Client: Which surface of the target does this antibody Fv cover?

Consultant: It covers a patch of strands and loops, with a helix at one edge, on a plant-type ferredoxin from Pseudomonas putida. All structures and outcomes here are computed, not measured.

Client: The target sequence is: MSEVFEITVQPGGERFVCQPQQSALHAMETQGKRCLPVGCRGGGCGLCKVRVLAGDYESGRVSCKHLPVEAREQGYALACRLFARSDLCIERYSKPCSESTVDQQQRE

The starting Fv is: VH: EVQLVQSGAEVKKPGASVKVSCKASGYSFTIRSIHWVRQAPGQGLEWIGYINPYDGRTTYRRKFQGRVTMTADTSTSTVYMELSSLRSEDTAVYYCARGILGSPGPRSFKYWGQGTLVTVSS VL: DVQVTQSPSSLSASVGDRVTITCRSSQSIEDEDGLISQSWYLHKPGKAPQLLIYEVDKRASGVPDRFSGSGSGTDFTLTISSLQPEDFATYYCQQSNYLSTTFGQGTKVEIK

Backbone model:
């Protein structure tokens, strides 16, 4: 029986569930959420940076350029390589990239 | 600096229980699980299990299921491990440990408590 | 469960010797990224274990560069390039996945 962990994203308090083998970013996307920024999904671009505020996790391979060792020890991680080992509370690092009112109805 | 400070040595009789504490400081208590590892005399290191202080999840090695209980008190940044129905083979030094952050190694234990000797003798 | 076996169980060596300890698991524990949570520890009586190597080949801070790790798949090696008097200890490998962790049985290194 697979465990499922709840990930809460601050600010805003949005939630989604994540399996242990699934990255946080992948789990968000498969549930149709958009609370985290998306980049290359490979750990090389740094666009999905978050800070883990609470909970246990493991990280896959990430670029030291985008996530130096000191930052990792302060709880920074890339959501595309973030694997939950308990419920998590994470904070978006990057600035909010879409307020849907402006970008949602731009043309057409 | 990260520190894990454990309670003092205990002497117990078979059939009793022991509760060992591990007080954490120098980091955000809820960001990482605390693990327990023991070493019996003349034996190697043996992983017991862990607790995550944020959601209270525990995982125990199968051999300890039903005899071990781990709890956490976030107000004091302290984890407890209780082992019940003690036998002489439970005589060991018990360590709490925390892994490094941000890699596959939350179980690569960089930080260790000083150890607590638990002696079980009739 | 992953079984982890160290070789040798004990050895005697002189200061200055090159020492090699191997660690084998019964199955590969690589994650989806191909990373292995594999570590080496030094343990002396009366002291807490000390992390030497994590992620197969990364030295923990403060660990002398005479210690190195290598390996892949199921086979891993700790090498001490030039044994020093303070290196007399028992060495443990550790392998883990997201479900559990396992220590090897230990290798006691004694100085002749």
């Amino acid at each position: 029986m697979s465990e499922v962990f709840e990930i809460t994203v601050q600010p805003g308090g949005e939630r989604f569930v994540c399996q242990p083998q699934q990255s946080a970013l992948h789990a968000m996307e498969t549930q149709g959420k958009r609370c985290l920024p998306v980049g290359c999904r490979g750990g090389g671009c740094g666009l999905c940076k978050v800070r883990v505020l609470a909970g246990d996790y493991e990280s896959g391979r990430v670029s030291c350029k985008h996530l130096p060792v000191e930052a990792r020890e302060q709880g920074y991680a890339l959501a595309c390589r973030l694997f939950a080992r308990s419920d998590l509370c994470i904070e978006r690092y990057s600035k909010p990239c879409s307020e849907s009112t402006v970008d949602q109805q731009q043309r057409e | 600096e990260v520190q894990l400070v454990q309670s003092g040595a205990e002497v117990k009789k078979p059939g009793a229980s022991v509760k060992v504490s591990c007080k954490a400081s120098g980091y955000s208590f809820t960001i990482r699980s605390i693990h327990w590892v023991r070493q019996a005399p003349g034996q190697g290191l043996e992983w017991i299990g862990y607790i995550n202080p944020y959601d209270g999840r525990t995982t125990y090695r199968r051999k300890f299921q039903g005899r071990v209980t781990m709890t956490a008190d976030t107000s004091t940044s302290t984890v407890y491990m209780e082992l019940s129905s003690l036998r002489s083979e439970d005589t060991a030094v018990y360590y709490c440990a925390r892994g490094i952050l941000g890699s596959p190694g939350p179980r690569s234990f960089k930080y260790w408590g000083q150890g607590t000797l638990v002696t079980v003798s009739s | 469960d992953v079984q982890v076996t160290q070789s040798p169980s004990s050895l005697s060596a002189s200061v200055g010797d090159r020492v090699t300890i191997t660690c084998r698991s019964s199955q590969s524990i690589e994650d989806e990224d191909g990373l292995i949570s594999q570590s080496w520890y030094l343990h002396k009586p009366g002291k807490a274990p000390q992390l030497l190597i994590y992620e197969v080949d990364k030295r923990a801070s403060g660990v002398p560069d005479r210690f190195s790790g290598s390996g892949s798949g199921t086979d891993f090696t700790l090498t001490i390039s030039s044994l020093q008097p303070e290196d007399f200890a028992t060495y443990y490998c550790q392998q883990s996945n997201y479900l559990s962790t396992t220590f090897g049985q230990g290798t006691k290194v004694e100085i002749k």

How do we keep track of residues?

Consultant: Numbering is sequential along each chain. Binder residues carry HC or LC, for heavy or light chain, and residues without a prefix are the target's. Each round is compared with the reference, the best design so far.

Client: Round 1 is HC R32L, in CDR-H1. The arginine forms a salt bridge with D56 and a hydrogen bond to the Y57 backbone. What happens?

Consultant: The change is predicted to stabilize the complex and gives the new reference. Leucine makes no lasting contact, but the binder shifts, gaining CDR-H3 contacts with E73, Q74 and G75 and losing others at V52, G55 and S86. The benefit may come from that repositioning.

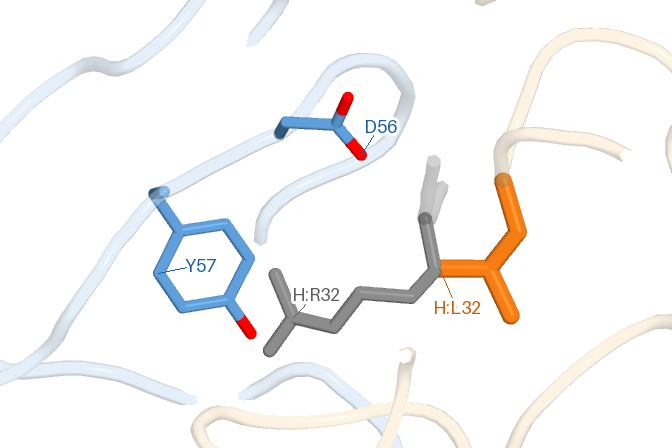
HC R32L beside D56 and Y57, with the old side chain gray, the new one orange and target residues blue. These views use one predicted model apiece and draw its polar contacts as dashes; the discussion ignores those that don't recur across predictions.

Client: Round 2 is HC G102Y, in CDR-H3, where the glycine grazes Y57 and R72.

Consultant: That is predicted to destabilize the complex greatly, so glycine stays. The binder can no longer be placed reliably, leaving no contacts to interpret. Perhaps the ring has no room, or the loop needs glycine's backbone freedom.

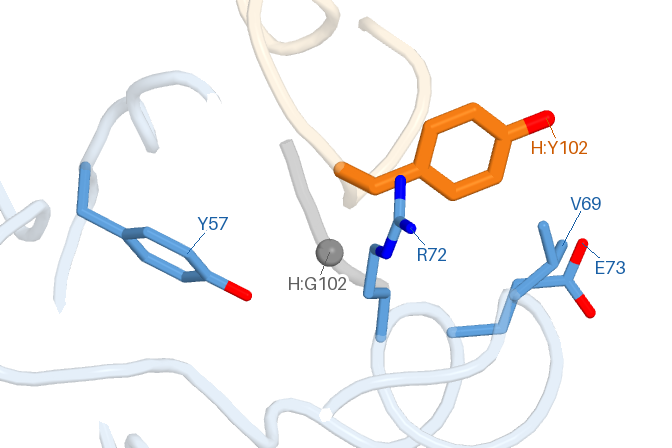
HC G102Y with Y57, V69, R72 and E73.

Client: Round 3 combines HC T30L/S103T. HC T30 brushes A54 and G55, while HC S103 lies along Y57, E58 and S59, hydrogen-bonding to the S59 backbone.

Consultant: Slight stabilization is predicted, and both changes join the reference. HC L30 rests against A54, and its backbone and that of HC L32 bond to G55. HC T103 only skims S59. Leucine plausibly suits the nonpolar alanine, but this round cannot separate the changes.

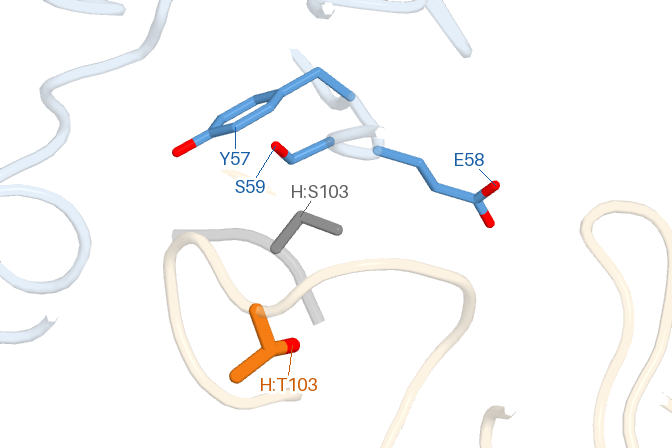
HC S103T with Y57, E58 and S59.

Client: What about round 4, HC Y54V? This CDR-H2 tyrosine lies across A54, G55, D87, L88 and C89.

Consultant: Valine is predicted to destabilize the complex severely and is dropped. It keeps A54 and G55 but no longer reaches D87, L88 or C89. The broad ring probably spans two stretches of target chain that a short side chain cannot.

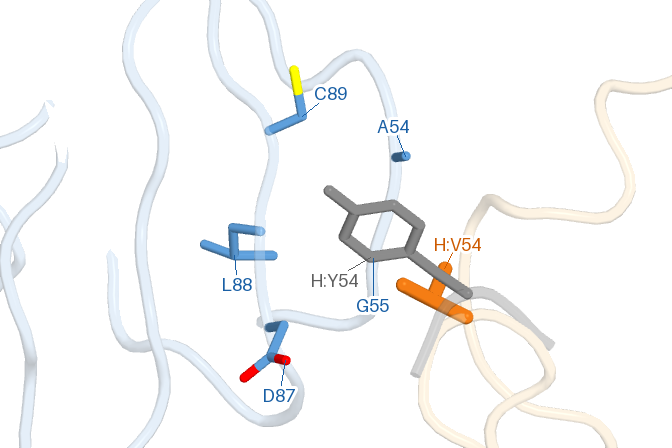
HC Y54V with A54, G55, D87, L88 and C89.

Client: Round 5 is LC L35F, in CDR-L1. The leucine sits against G60 and R61.

Consultant: Predicted stability is about the same, so the reference stands. Phenylalanine meets E58, G60 and F83, while the salt bridge from LC D33 to R81 disappears. Gains and losses may cancel.

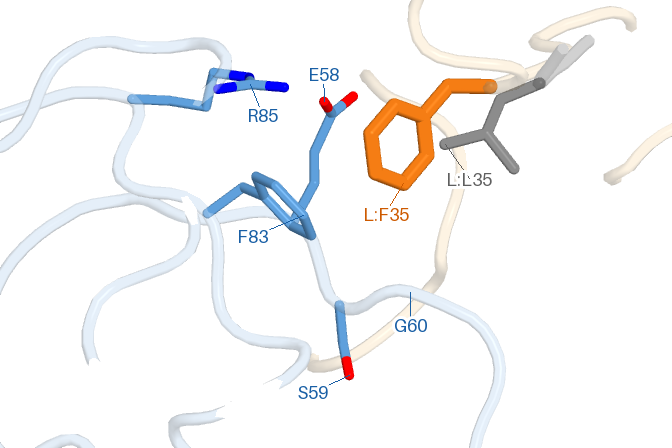
LC L35F near E58, G60 and F83, with the old binder laid onto the new pose.

Client: In round 6, HC P106S replaces a CDR-H3 proline that leans on E58.

Consultant: The prediction hardly moves, and proline stays. Serine hydrogen-bonds to E58 and the Y57 backbone, and HC R107 switches its salt bridge from D56 to E58. New hydrogen bonds may bring little when they replace bonds to water.

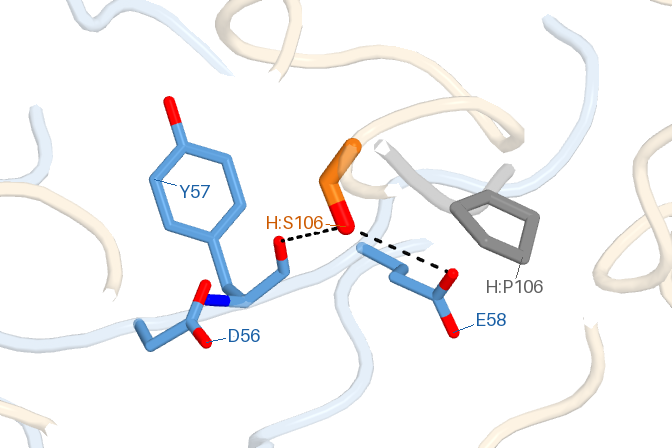
HC P106S with D56, Y57 and E58.

Client: Round 7, HC T103S, restores the original serine where threonine skims S59.

Consultant: No real change in stability is predicted, so the reference keeps threonine. Serine now touches S59 just as lightly. This suggests that HC T30L supplies the small gain in round 3.

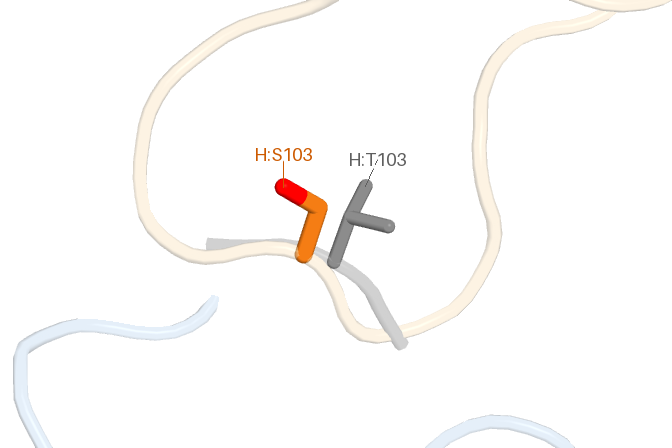
HC T103S, with no target residue close enough to be drawn.

Client: Round 8 is HC Y50Q, in CDR-H2, where the tyrosine just reaches R85.

Consultant: It is predicted to be neutral and is not kept. Glutamine makes only a glancing contact with D56. Neither side chain seems to contribute much to the interface.

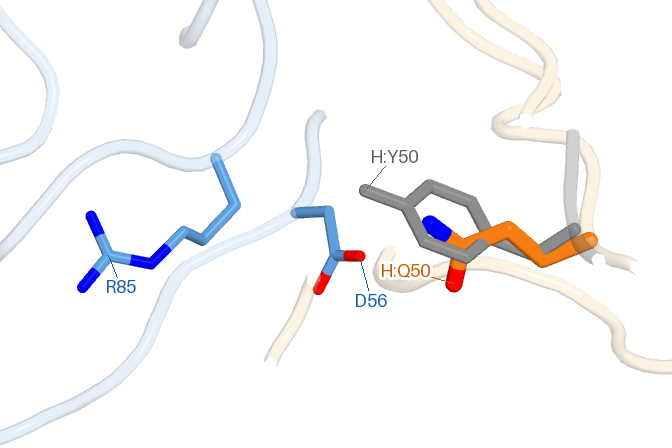
HC Y50Q with D56 and R85.

Client: Round 9 is HC D55T. This CDR-H2 aspartate contacts S86 and D87 and hydrogen-bonds to the D87 backbone, close to that residue's own negative charge.

Consultant: The change is predicted to destabilize the complex, so aspartate remains. Threonine still touches D87 but loses the hydrogen bond and S86, and HC N52 also leaves S86. The aspartate's fit apparently outweighs any repulsion between the like charges.

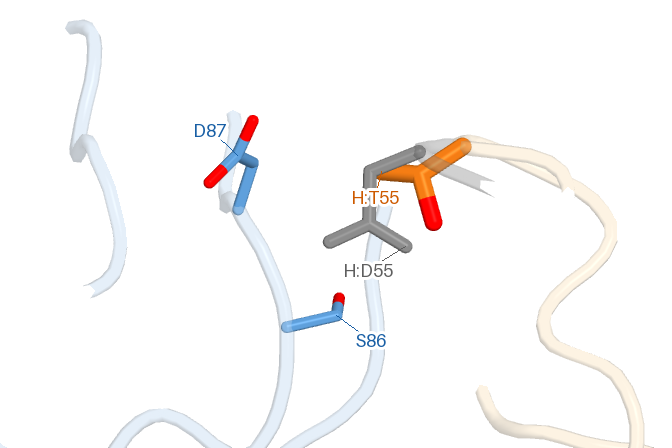
HC D55T with S86 and D87.

Client: And round 10, HC R57K? This CDR-H2 arginine forms salt bridges with E3 and D87, bonds to the V4 backbone and rests on F5.

Consultant: Destabilization is predicted, and arginine stays. Lysine keeps the charge but only grazes those residues. Arginine's flat guanidinium group can donate hydrogen bonds in several directions, which probably lets it hold these partners together.

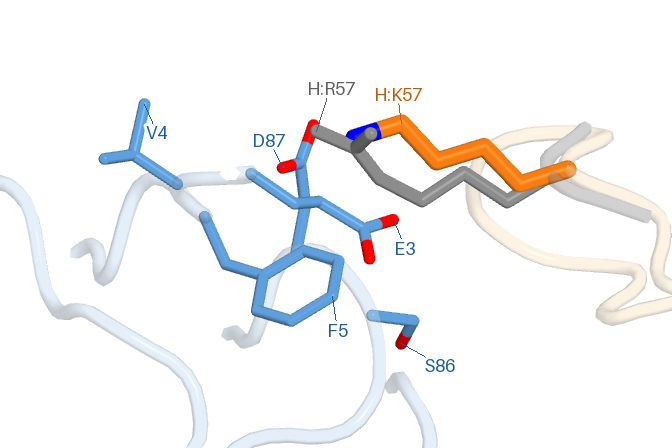
HC R57K with E3, V4, F5 and D87.

Client: Round 11 pairs HC L101S/G105S in CDR-H3. The leucine lies against Y57 and E73, and the glycine shares a backbone hydrogen bond with S59.

Consultant: Together they are predicted to destabilize the complex, and neither is kept. HC S101 bonds to the R72 backbone, while HC S105 has no persistent contact. Salt bridges to D56 and R81 also go. Lost packing, altered loop shape or both could be responsible.

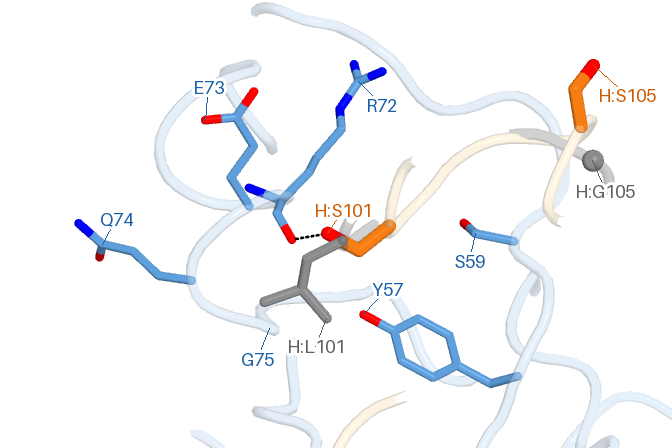
HC L101S/G105S with Y57, S59, R72 and E73.

Client: Round 12 is LC L99R, in CDR-L3. The leucine has no regular contact with the target.

Consultant: Arginine is predicted to stabilize the complex slightly and enters the reference. It only just reaches E3. Attraction to that acidic residue may help, though so faint a contact explains little.

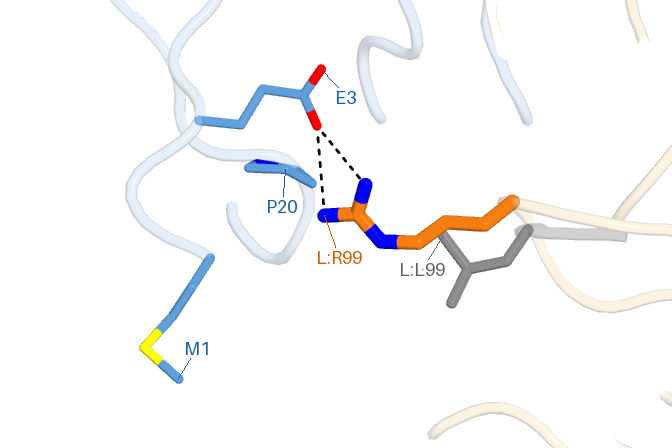
LC L99R with M1, E3 and P20.

Client: Round 13 is HC L32G. The leucine's backbone hydrogen-bonds to the G55 backbone.

Consultant: The complex is predicted to be about as stable, so leucine stays. Glycine makes the same bond. The gain in round 1 therefore probably reflects removing arginine more than adding leucine.

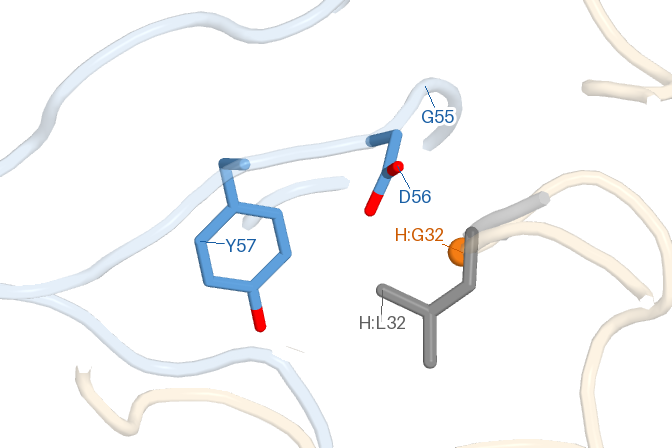
HC L32G with G55, D56 and Y57.

Client: Round 14 is HC Y54I, at the tyrosine spanning A54, G55, D87, L88 and C89.

Consultant: Isoleucine is predicted to destabilize the complex and is set aside. It reaches A54, G55 and D87 but misses L88 and C89. As with valine, being hydrophobic seems insufficient without the ring's reach.

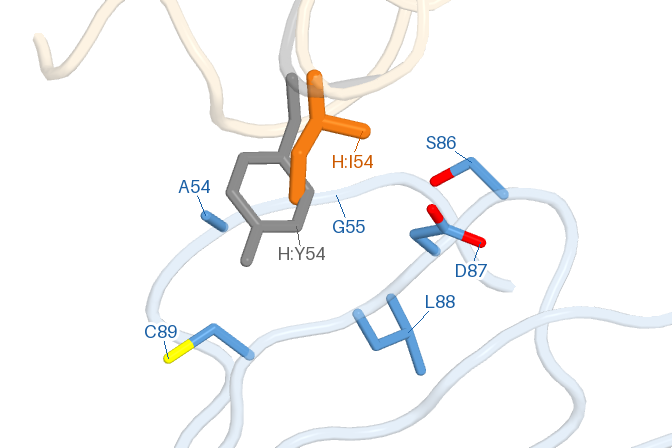
HC Y54I with A54, G55, D87, L88 and C89.

Client: Round 15 combines LC D33N/L35F. The aspartate forms a salt bridge with R81, and the leucine contacts G60 and R61.

Consultant: Predicted stability is essentially unchanged, and the reference stands. Both new side chains meet F83, and phenylalanine also touches S59 and G60. This packing may offset the lost salt bridge.

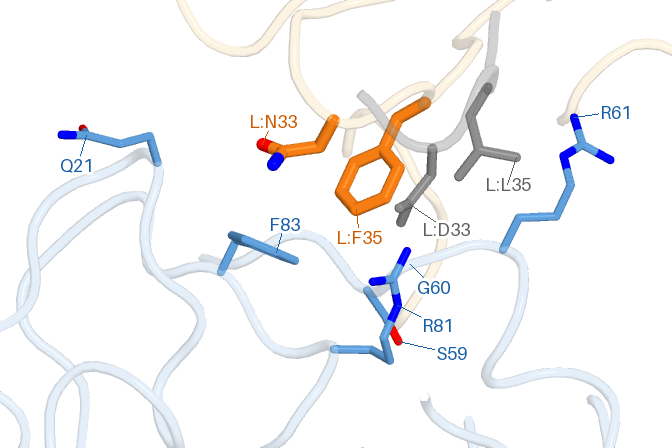
LC D33N/L35F with S59, G60, R61, R81 and F83.

Client: Round 16 applies HC P106S to the present reference, where proline still leans on E58.

Consultant: Again the prediction is neutral, and proline is retained. Serine bonds to the Y57 backbone, this time without the bond to E58. The position appears to accept either a small ring or a small polar group.

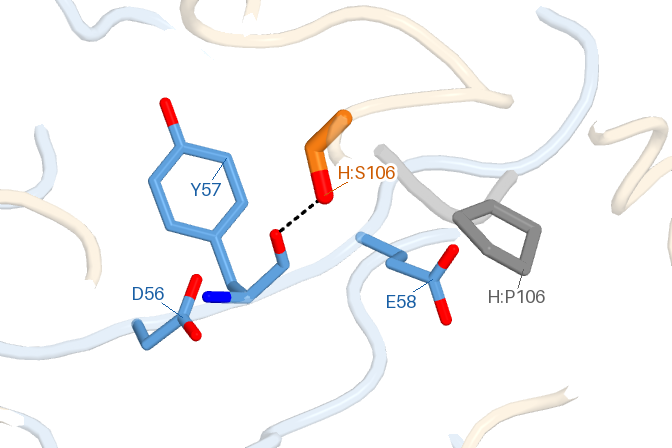
HC P106S near D56, Y57 and E58, with the old binder laid onto the new pose.

Client: Round 17 is HC L101I/LC D33Q. The leucine contacts Y57 and E73, and the aspartate pairs with R81.

Consultant: They are predicted neither to stabilize nor to destabilize the complex, and are not carried forward. Isoleucine lightly touches Y57, R72, E73 and G75. Glutamine bonds to the Q21 backbone and lies against Q21 and F83. Each change may be harmless, or one may compensate for the other.

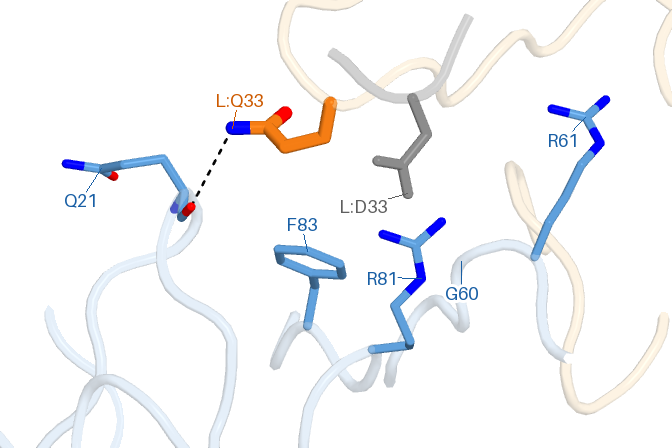
LC D33Q with Q21, R81 and F83.

Client: Round 18 is HC S33R/L101Y. The CDR-H1 serine hydrogen-bonds to D56, and the leucine sits against Y57 and E73.

Consultant: The pair is predicted to destabilize the complex, so both are dropped. Arginine forms a salt bridge with D56, and tyrosine contacts Y57, R72 and E73. However, HC R107 loses its own bridge to D56. The arginines may compete, although the bulkier tyrosine could also be at fault.

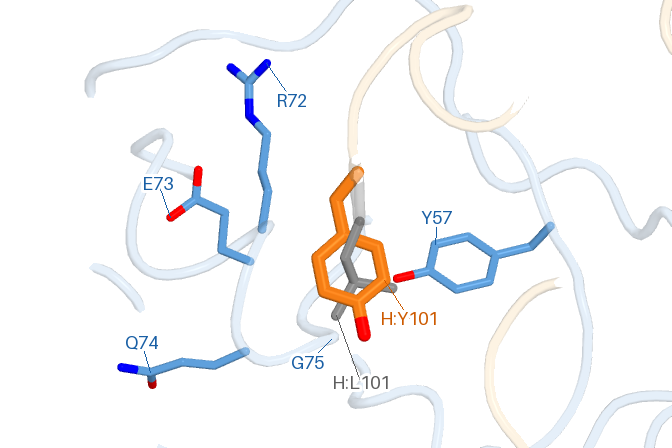
HC L101Y with Y57, R72 and E73.

Client: Round 19 applies HC R57K to the present reference. The arginine still engages E3, V4, F5 and D87.

Consultant: Lysine is again predicted to destabilize the complex and is not kept. It holds a salt bridge with D87 here but loses the other partners. Positive charge alone appears insufficient.

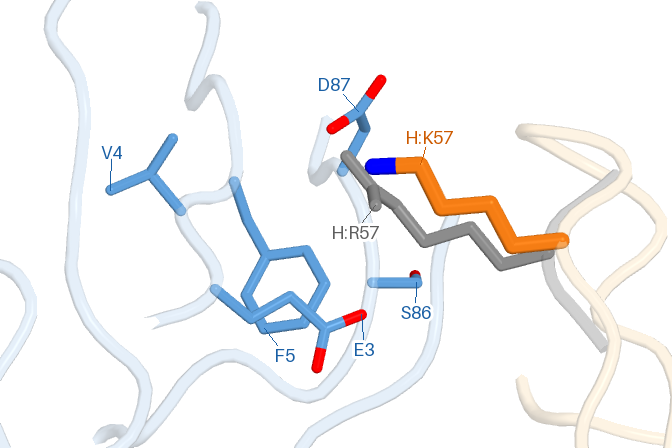
HC R57K with E3, V4, F5, S86 and D87.

Client: Which design is best overall?

Consultant: It carries HC T30L/R32L/S103T and LC L99R, which together are predicted to stabilize the complex greatly relative to the start. Its interface is modelled with confidence.

Its sequence is: VH: EVQLVQSGAEVKKPGASVKVSCKASGYSFLILSIHWVRQAPGQGLEWIGYINPYDGRTTYRRKFQGRVTMTADTSTSTVYMELSSLRSEDTAVYYCARGILGTPGPRSFKYWGQGTLVTVSS VL: DVQVTQSPSSLSASVGDRVTITCRSSQSIEDEDGLISQSWYLHKPGKAPQLLIYEVDKRASGVPDRFSGSGSGTDFTLTISSLQPEDFATYYCQQSNYRSTTFGQGTKVEIK

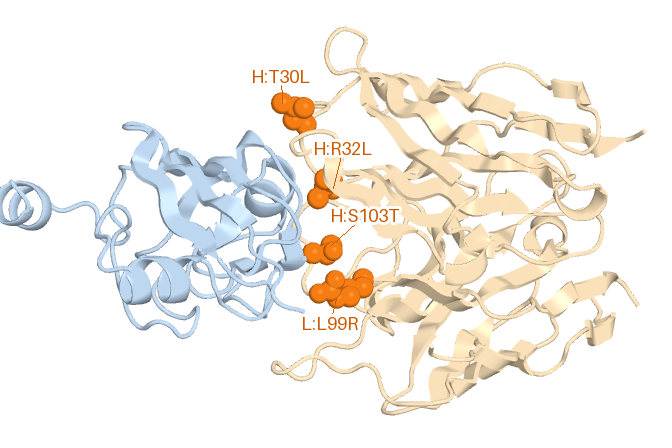
The final complex, with the target pale blue, the binder pale orange and side chains that differ from the start as orange spheres.

Client: So what does this target want from a binder?

Consultant: The clearest predicted preferences lie in CDR-H2: tyrosine at HC 54 to reach from A54 across to C89, aspartate at HC 55 to bond to the D87 backbone, and arginine at HC 57 to link E3, V4, F5 and D87.

In CDR-H1, the predictions favor backbone bonds to G55, probably helped by leucine at HC 30, with leucine or glycine in place of arginine at HC 32. They also favor keeping HC G102, and HC S33 and HC R107 around D56, with an aliphatic side chain at HC 101 near Y57 and E73. The evidence for HC 33 and HC 101 comes only from paired changes, and HC R107 itself is untested. Arginine at LC 99 adds a slight predicted benefit, while HC 50, HC 103, HC 106, LC 33 and LC 35 tolerate the alternatives tried.

The predictions argue against branched aliphatic residues at HC 54, threonine at HC 55, lysine at HC 57 and tyrosine at HC 102. Less certainly, they discourage crowding another arginine onto D56.